Side-chain swaps in a minibinder against ribosomal-protein-alanine N-acetyltransferase

The target is a bacterial ribosomal-protein-alanine N-acetyltransferase.

Target sequence: MGYKLDKDEIKNGYTTEAVKRGIDIIFNDFKLHRIEANIMPKNKPSLKVVEKLGFYNEGIAYKYLKINGKWEDHIHMVLLNDKV

Starting binder sequence: QSAIARIFAEFLEFIKKNVDSEEDFEALEAMLSGNYEEYPESKGPKARRYREYVKLVREEGGDFVIQALLALLILKRLRRRGIPVPDKKVTLYL

The two are predicted to dock like this:
């Protein structure tokens, strides 16, 4: 179990690094003000990534999108670009 | 995580150098969205390269990295067309 947890954390760290580069381009090259990530509560890996990157929770959109025949809630996570 | 960061950087550079037409944007958007049947490998070397990159990114980075690439692709397409981004924001769905 420890090996699996370490491997999942390593992959989460790799994803965080890649997404961070994407965010930097969105904010610094394209000069956008805001990135919204609407994330299903069960998508724990993505929630960890946005938390590591400093996104904050703006609320819950109940039954927001229909996925595999079921209307899923999504957590609204937001990151703001203070330089624009 | 040099591997996924390298794949991501290589993909961005490939897009910068090789994605120039509306057909290119449509193909890559479809593949990133999971619609591989619209762009089979038999459509040529560009289609094969797009599929290779999308496969690697999905396997190593998962859906989040795919969504980030979709956002960047859309932004590049809007910039090419001179269209401003509404409300200066991007929304990802995960």
């Amino acid at each position: 179990m420890g090996y699996k947890l370490d491997k999942d954390e390593i992959k989460n760290g790799y994803t965080t690094e890649a997404v961070k580069r994407g965010i930097d381009i969105i904010f610094n090259d394209f000069k956008l003000h805001r990135i919204e990530a609407n994330i299903m509560p069960k998508n724990k890996p993505s929630l960890k990534v946005v938390e590591k990157l400093g996104f904050y929770n703006e609320g819950i959109a109940y039954k927001y999108l229909k996925i595999n025949g079921k209307w899923e809630d999504h957590i609204h996570m937001v990151l703001l670009n203070d330089k624009v | 995580q040099s591997a996924i960061a390298r794949i991501f950087a290589e993909f961005l550079e490939f897009i910068k150098k090789n994605v120039d037409s509306e057909e290119d944007f449509e193909a890559l958007e479809a593949m990133l969205s999971g619609n591989y049947e619209e762009y089979p490998e038999s459509k040529g070397p560009k289609a094969r390269r797009y599929r290779e990159y999308v496969k690697l990114v999905r396997e190593e980075g998962g859906d989040f990295v795919i969504q980030a690439l979709l956002a960047l692709l859309i932004l590049k397409r809007l910039r090419r067309r001179g269209i401003p981004v509404p409300d200066k924001k991007v929304t990802l769905y995960l």

All structures and changes in binding described here are computed predictions, and none has been confirmed by measurement.

With Y93N in place, the target is predicted to be engaged better than by the starting binder. Tyr93, in the binder's C-terminal strand, lies against the target's Asn38, Tyr64 and Leu65. Asparagine keeps the contact with Leu65 and forms hydrogen bonds to Asn38 and Tyr64, which suggests that a small amide suits these polar neighbours better than a large ring. This variant becomes the reference, the best design so far, on which further swaps are made and against which they are judged.

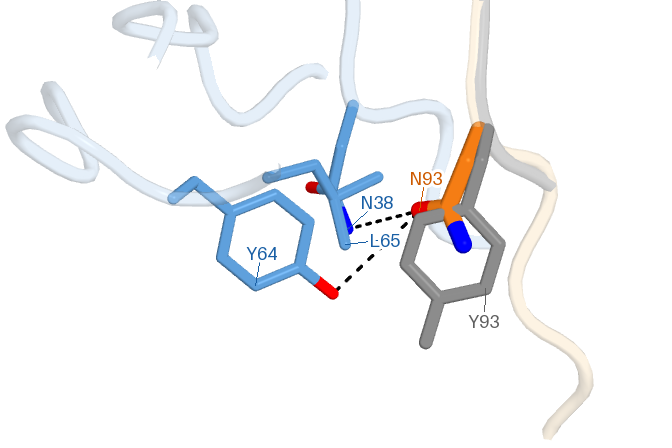
Y93N beside the target's Asn38, Tyr64 and Leu65, with the old side chain in gray, the new one in orange and target residues in blue. In every panel, a dashed line is a polar contact in that particular model; the text counts only contacts that most of the models share.

When introduced into this binder, L92N is predicted to impair binding severely. Leu92, in the same strand, pairs its backbone with the target's Glu36 and Asn38. With asparagine there, no reliable bound arrangement emerges, so there are no new contacts to compare. Asparagine is polar and poorly suited to β-strands, and either property could unsettle the pairing. Leucine stays.

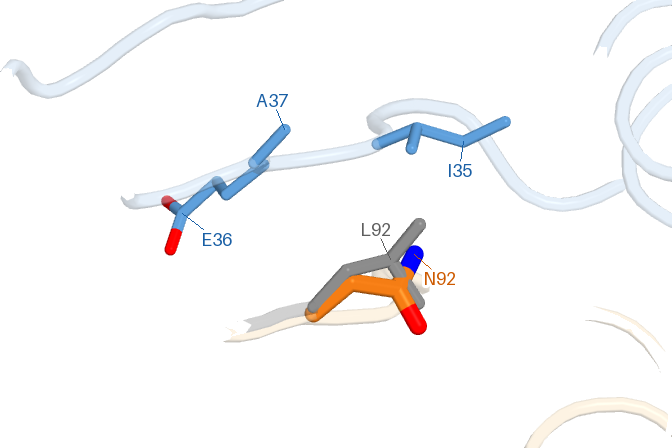
L92N with the target's Ile35, Glu36 and Ala37.

The next variant combines F8I, L72K, L75Y and L94P, and predicted binding worsens greatly. The binder shifts on the target. In its first helix, Ile8 meets the target's Ala18 and Arg21, where phenylalanine met Ala18 and Gly22. In its fourth helix, Lys72 trades the target's Ile25 for Phe30 and a salt bridge to Asp29, while Tyr75 keeps Phe30 but loses Ile26 and Leu32. At the binder's tip, Pro94, which has no amide hydrogen, loses the backbone bonds to the target's Asn38 and Asn43. No single swap can be blamed, and all are discarded.

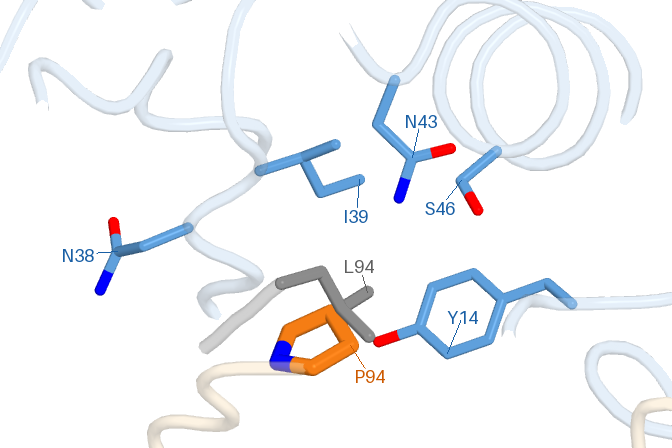
L94P with the target's Tyr14, Asn38, Ile39, Asn43 and Ser46.

With Q1S, L12F, K16A and L94V in place, the target is engaged better in the model than by the reference. In the binder's first helix, Leu12 only grazed the target's Ile25, whereas Phe12 rests on Ala18 and Gly22. Ala16 reaches Ile25, where lysine had no lasting contact, and the binder's Glu13 gains a salt bridge to the target's Arg21. Ser1 gives up a marginal contact with the target's Glu17, and Val94 preserves leucine's contacts with Asn38, Ile39 and Asn43. The helix seems better seated, though this variant cannot apportion the credit. All four swaps enter the reference.

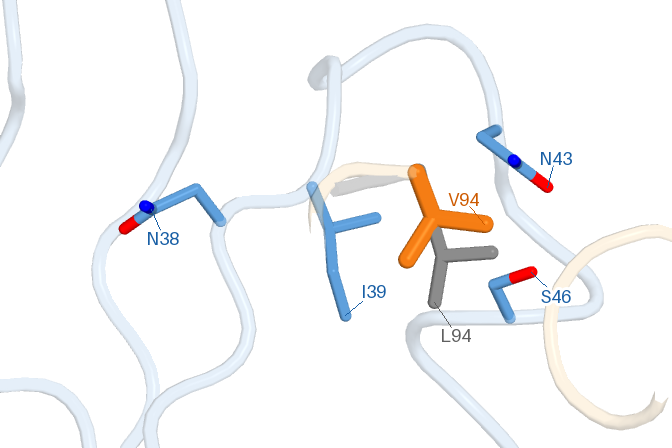
L94V with the target's Asn38, Ile39, Asn43 and Ser46.

Introducing L92S is predicted to impair binding. Serine keeps the backbone hydrogen bonds that leucine makes with the target's Glu36 and Asn38, so the contacts do not explain the loss. As with asparagine, a polar side chain may be a poor substitute for a hydrophobic one near the target's Ile35 and Ala37. The swap is dropped.

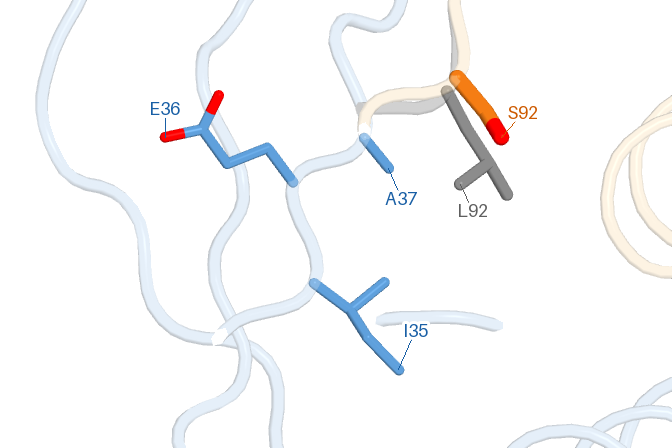
L92S with the target's Ile35, Glu36 and Ala37.

For E60D, L72F, K76E and V90A together, the computed consequence is much worse binding. In the binder's strand, Ala90 keeps its backbone bonds to the target's Arg34 and Glu36 but loses valine's packing against Leu32 and Ile35. The shorter Asp60, in the third helix, no longer hydrogen-bonds to the target's Tyr14. Phe72 meets the target's Phe30 as leucine did, but Glu76 hardly reaches that ring, on which lysine lay. Thinner hydrophobic packing may contribute, though the swaps are not separated, and none is kept.

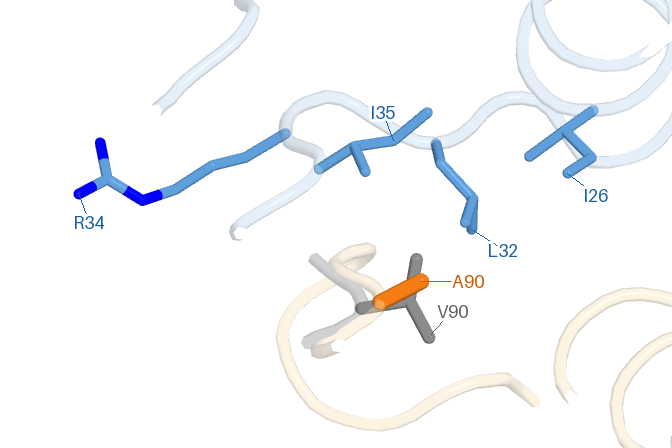
V90A with the target's Ile26, Leu32, Arg34 and Ile35.

With A68L in place, the target is expected to be engaged about as well as by the reference. Ala68, in the binder's fourth helix, has no lasting contact, while leucine reaches the target's Val19, Gly22 and Ile26. However, the binder's Phe64 loses the target's Ala37, and its Val65 loses Val19. The added bulk seems to redistribute the packing without improving it, and alanine stays.

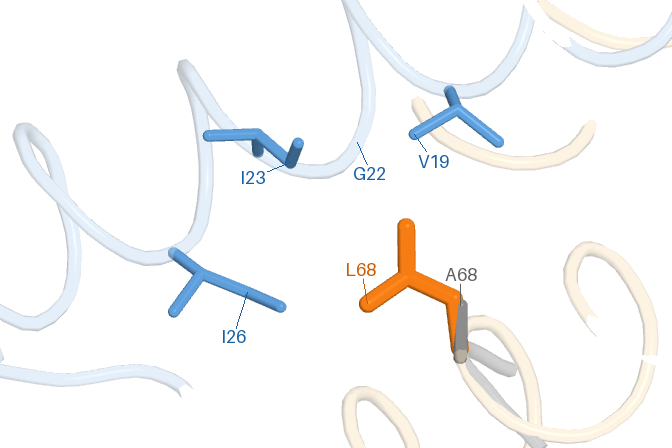
A68L with the target's Val19, Gly22, Ile23 and Ile26.

When introduced together, E13N, E59L, L72R and K76R sharply impair predicted binding. In the reference, Glu13 forms a salt bridge with the target's Arg21, Glu59 brushes its Lys11, and Leu72 and Lys76 lie on its Phe30. The variant cannot be placed on the target with confidence. Removing an acid next to Arg21 or replacing a leucine with a charge beside Phe30 could each be costly, but the cause remains open. The reference is unchanged.

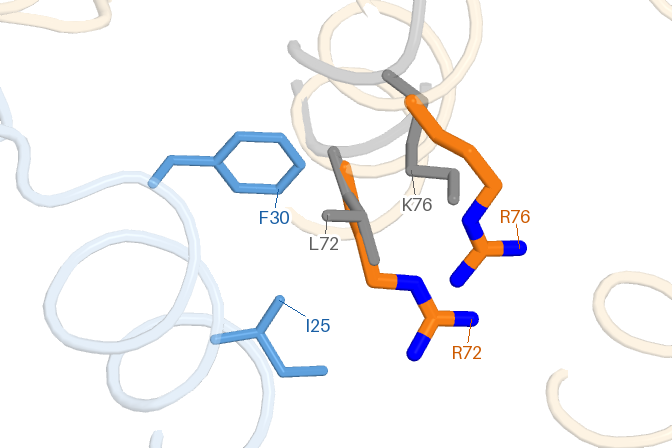
L72R and K76R with the target's Ile25 and Phe30.

It is F8L, E13Y, F64Y and L72M that are combined next, and modelled binding worsens greatly. Leu8 keeps the target's Ala18 but loses Tyr14, and Tyr13 gives up the salt bridge to Arg21 for a glancing contact with Ile25. In the binder's fourth helix, Tyr64 brings a hydroxyl among the target's Val19, Val49 and Val50 and loses Ala37, while Met72 moves from Phe30 to Ile25. The lost charge pair and a polar group in a hydrophobic pocket are both plausible costs. The set is discarded.

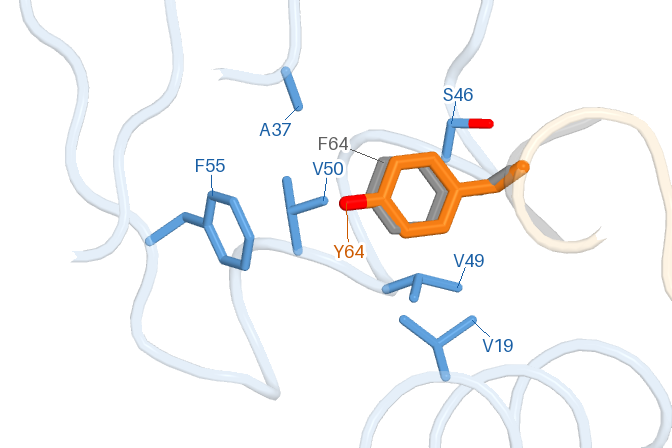
F64Y with the target's Val19, Ala37, Ser46, Val49, Val50 and Phe55.

With F8L alone in place, the target is predicted to be engaged about as well as by the reference. Leucine again keeps the target's Ala18 and loses Tyr14, and the binder's Glu60 also loses its hydrogen bonds to Tyr14. These contacts appear dispensable, so the previous loss probably arose from the other swaps or their combination. Phe8 is retained.

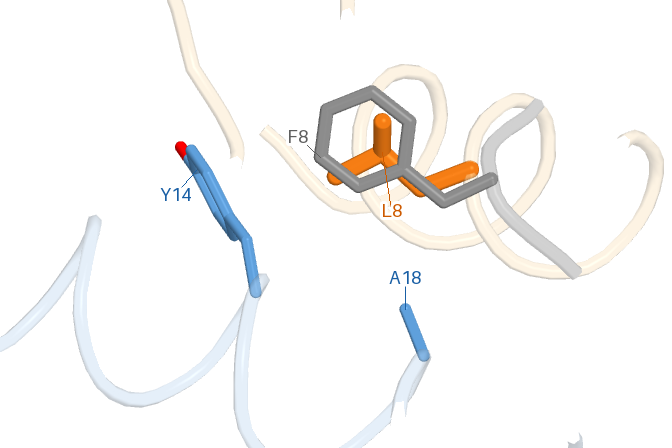
F8L with the target's Tyr14 and Ala18.

When introduced into this binder, F64V has no appreciable effect on computed binding. Phenylalanine contacts the target's Val19, Ala37, Val49 and Val50, while the smaller valine touches Val19 and Ser46. The binder's Leu92 now rests on Ala37, perhaps compensating in part. The pocket apparently accepts a smaller hydrophobic group, but the reference keeps Phe64.

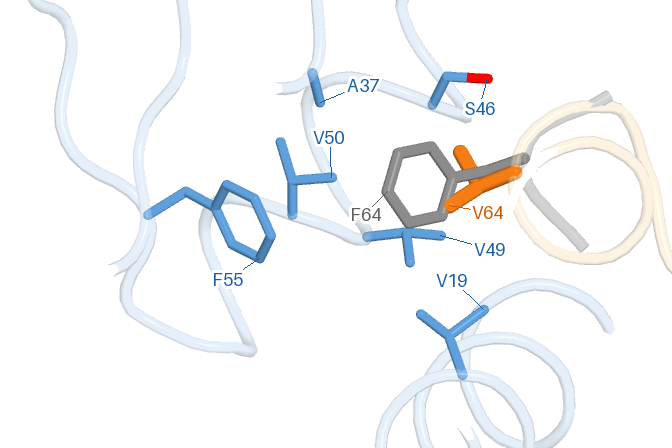
F64V with the target's Val19, Ala37, Ser46, Val49, Val50 and Phe55.

The swap F12L restores the starting residue, and predicted binding worsens. Leucine leaves the target's Ala18 and Gly22 and only skims Ile25. The binder's Ala5 loses its packing against the target's Tyr14, and Ala9 and Glu13 lose theirs against Arg21, although Phe8 and Leu72 pick up contacts. Alanine and glycine leave a shallow patch on the target's helix, which a flat ring probably covers better than a branched chain. This supports a share for Phe12 in the earlier gain, and it stays.

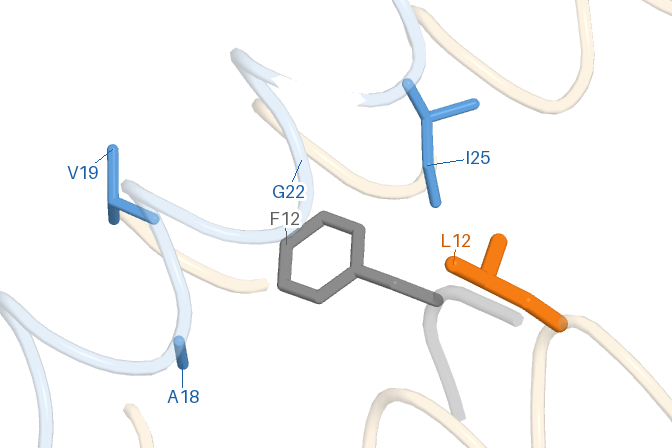
F12L with the target's Ala18, Val19, Gly22 and Ile25.

With V65F in place, the target is engaged worse in the model than by the reference. Valine, in the binder's fourth helix, lies on the target's Thr15 and Val19, and phenylalanine adds Ala18. Meanwhile the binder's Phe64 loses the target's Ala37, and Glu60 loses its bonds to Tyr14. Each loss was tolerated in another variant, so neither alone explains the result. The ring may crowd the space between the helices, and valine is kept.

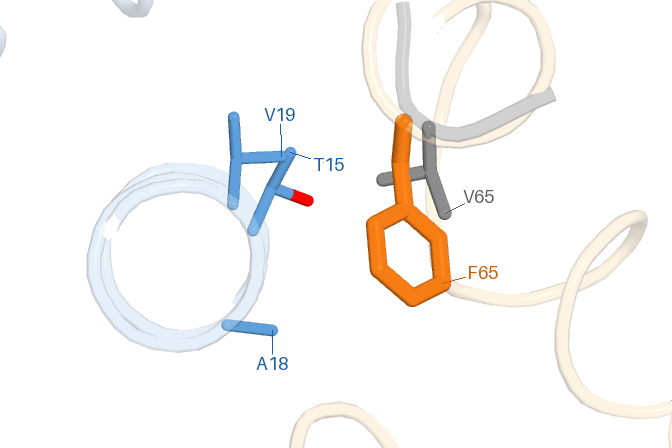
V65F with the target's Thr15, Ala18 and Val19.

Introducing I4K leaves predicted binding about the same. Near the start of the binder's first helix, lysine lies against the target's Tyr14 just as isoleucine does, presumably using the hydrocarbon part of its chain while its charge stays in water. Ile4 remains in the reference.

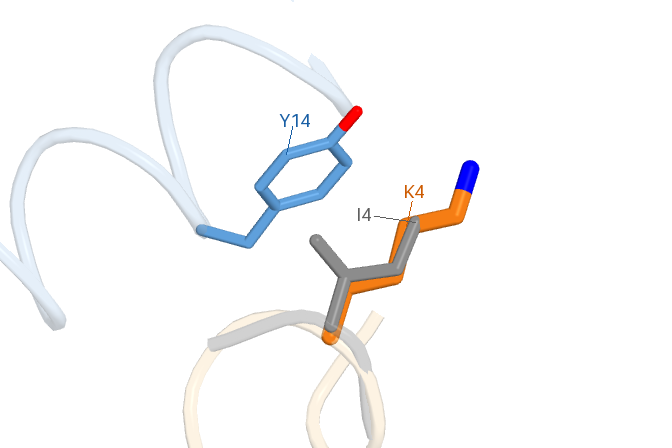
I4K with the target's Tyr14.

It is L92N that is examined again, now in the updated reference, and computed binding worsens greatly. This time the complex can be modelled, with the backbone bonds to the target's Glu36 and Asn38 intact. The binder's Val65 loses the target's Val19, but that also happens in neutral variants. The contacts thus give no explanation, though the result fits a preference for a hydrophobic, strand-favoring residue. Leu92 stays.

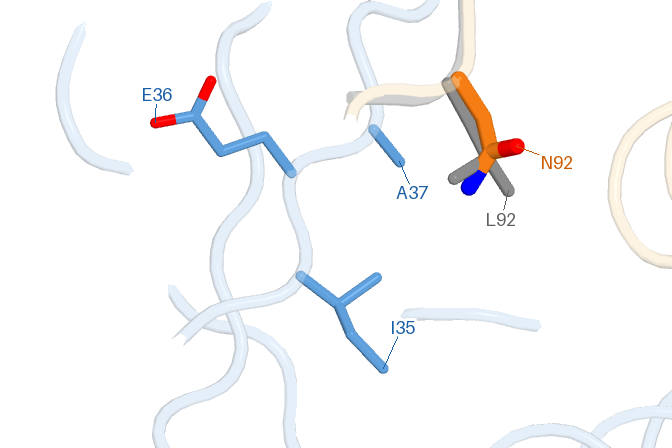
L92N with the target's Ile35, Glu36 and Ala37.

With E13D in place, the target is expected to be engaged about as well as by the reference. The shorter aspartate loses glutamate's packing against the target's Arg21 but preserves the salt bridge, suggesting that chain length matters little while the charge is present. Glu13 is retained.

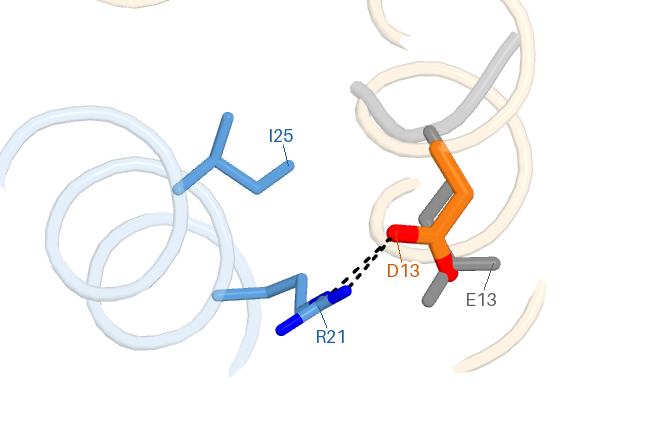
E13D with the target's Arg21 and Ile25.

When introduced together, I4L, R79M, T91D and L92N are predicted to impair binding severely. Leu4 keeps the contact with the target's Tyr14. Met79, in the binder's fourth helix, still meets the target's Phe30 but loses arginine's hydrogen bond to the backbone of Asp29. Thr91 hydrogen-bonded to the target's Glu36, whereas Asp91 sets a like charge beside it. Asn92 touches the target's Ala37 and stays paired with Asn38, but not with Glu36. L92N alone causes a large predicted loss, so the cost of the other swaps is unknown. None is adopted.

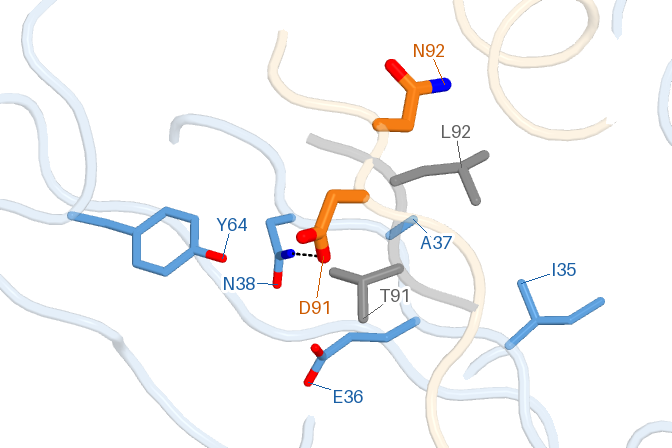
L92N and T91D with the target's Ile35, Glu36, Ala37, Asn38 and Tyr64.

The best design overall carries Q1S, L12F, K16A, Y93N and L94V. It is predicted to bind far better than the starting binder, and its interface is modelled with confidence.

Final binder sequence: SSAIARIFAEFFEFIAKNVDSEEDFEALEAMLSGNYEEYPESKGPKARRYREYVKLVREEGGDFVIQALLALLILKRLRRRGIPVPDKKVTLNV

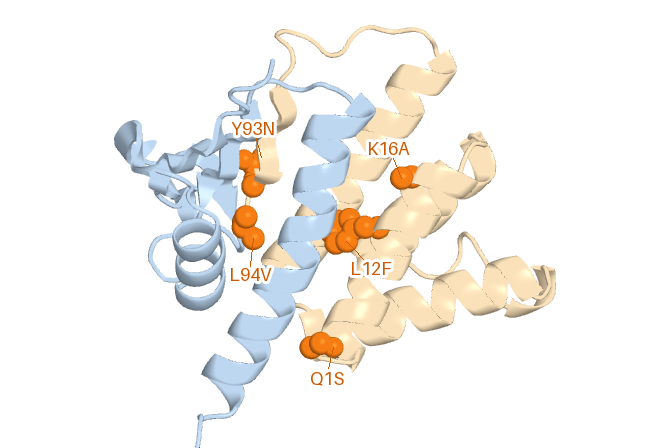
The whole final complex, with the target in pale blue, the binder in pale orange and the side chains that differ from the start as orange spheres.

The predictions favor a binder that pairs its backbone, from positions 88 to 94, with the target's His33 to Asn38, and lays its first and fourth helices along the target's Tyr14 to Phe30. In the strand, the clearest preference is for leucine at 92 over asparagine or serine. Asparagine is favored over tyrosine at 93, where it bonds to the target's Asn38. Hydrophobic Val90 and Val94 and the polar partners of the target's Glu36, Lys89 and Thr91, complete the strand, though none was tested alone.

On the binder's helices, the models favor phenylalanine at 12 over the target's Ala18 and Gly22, and compact valine at 65 against Thr15 and Val19. Either acid serves at 13 opposite the target's Arg21, and either phenylalanine or valine at 64. Binder positions 4, 8 and 68 tolerate the single swaps tried. Leu72, Leu75, Lys76 and Arg79 cover the target's Phe30, and every variant that altered them fared much worse, always with other swaps present.

The predictions argue against asparagine or serine at binder position 92, leucine at 12 and a bulky ring at 65. Less certainly, since these appeared only in combinations, they argue against proline at 94, alanine at 90, tyrosine at 64, an acid facing the target's Glu36 and loss of the acid facing its Arg21.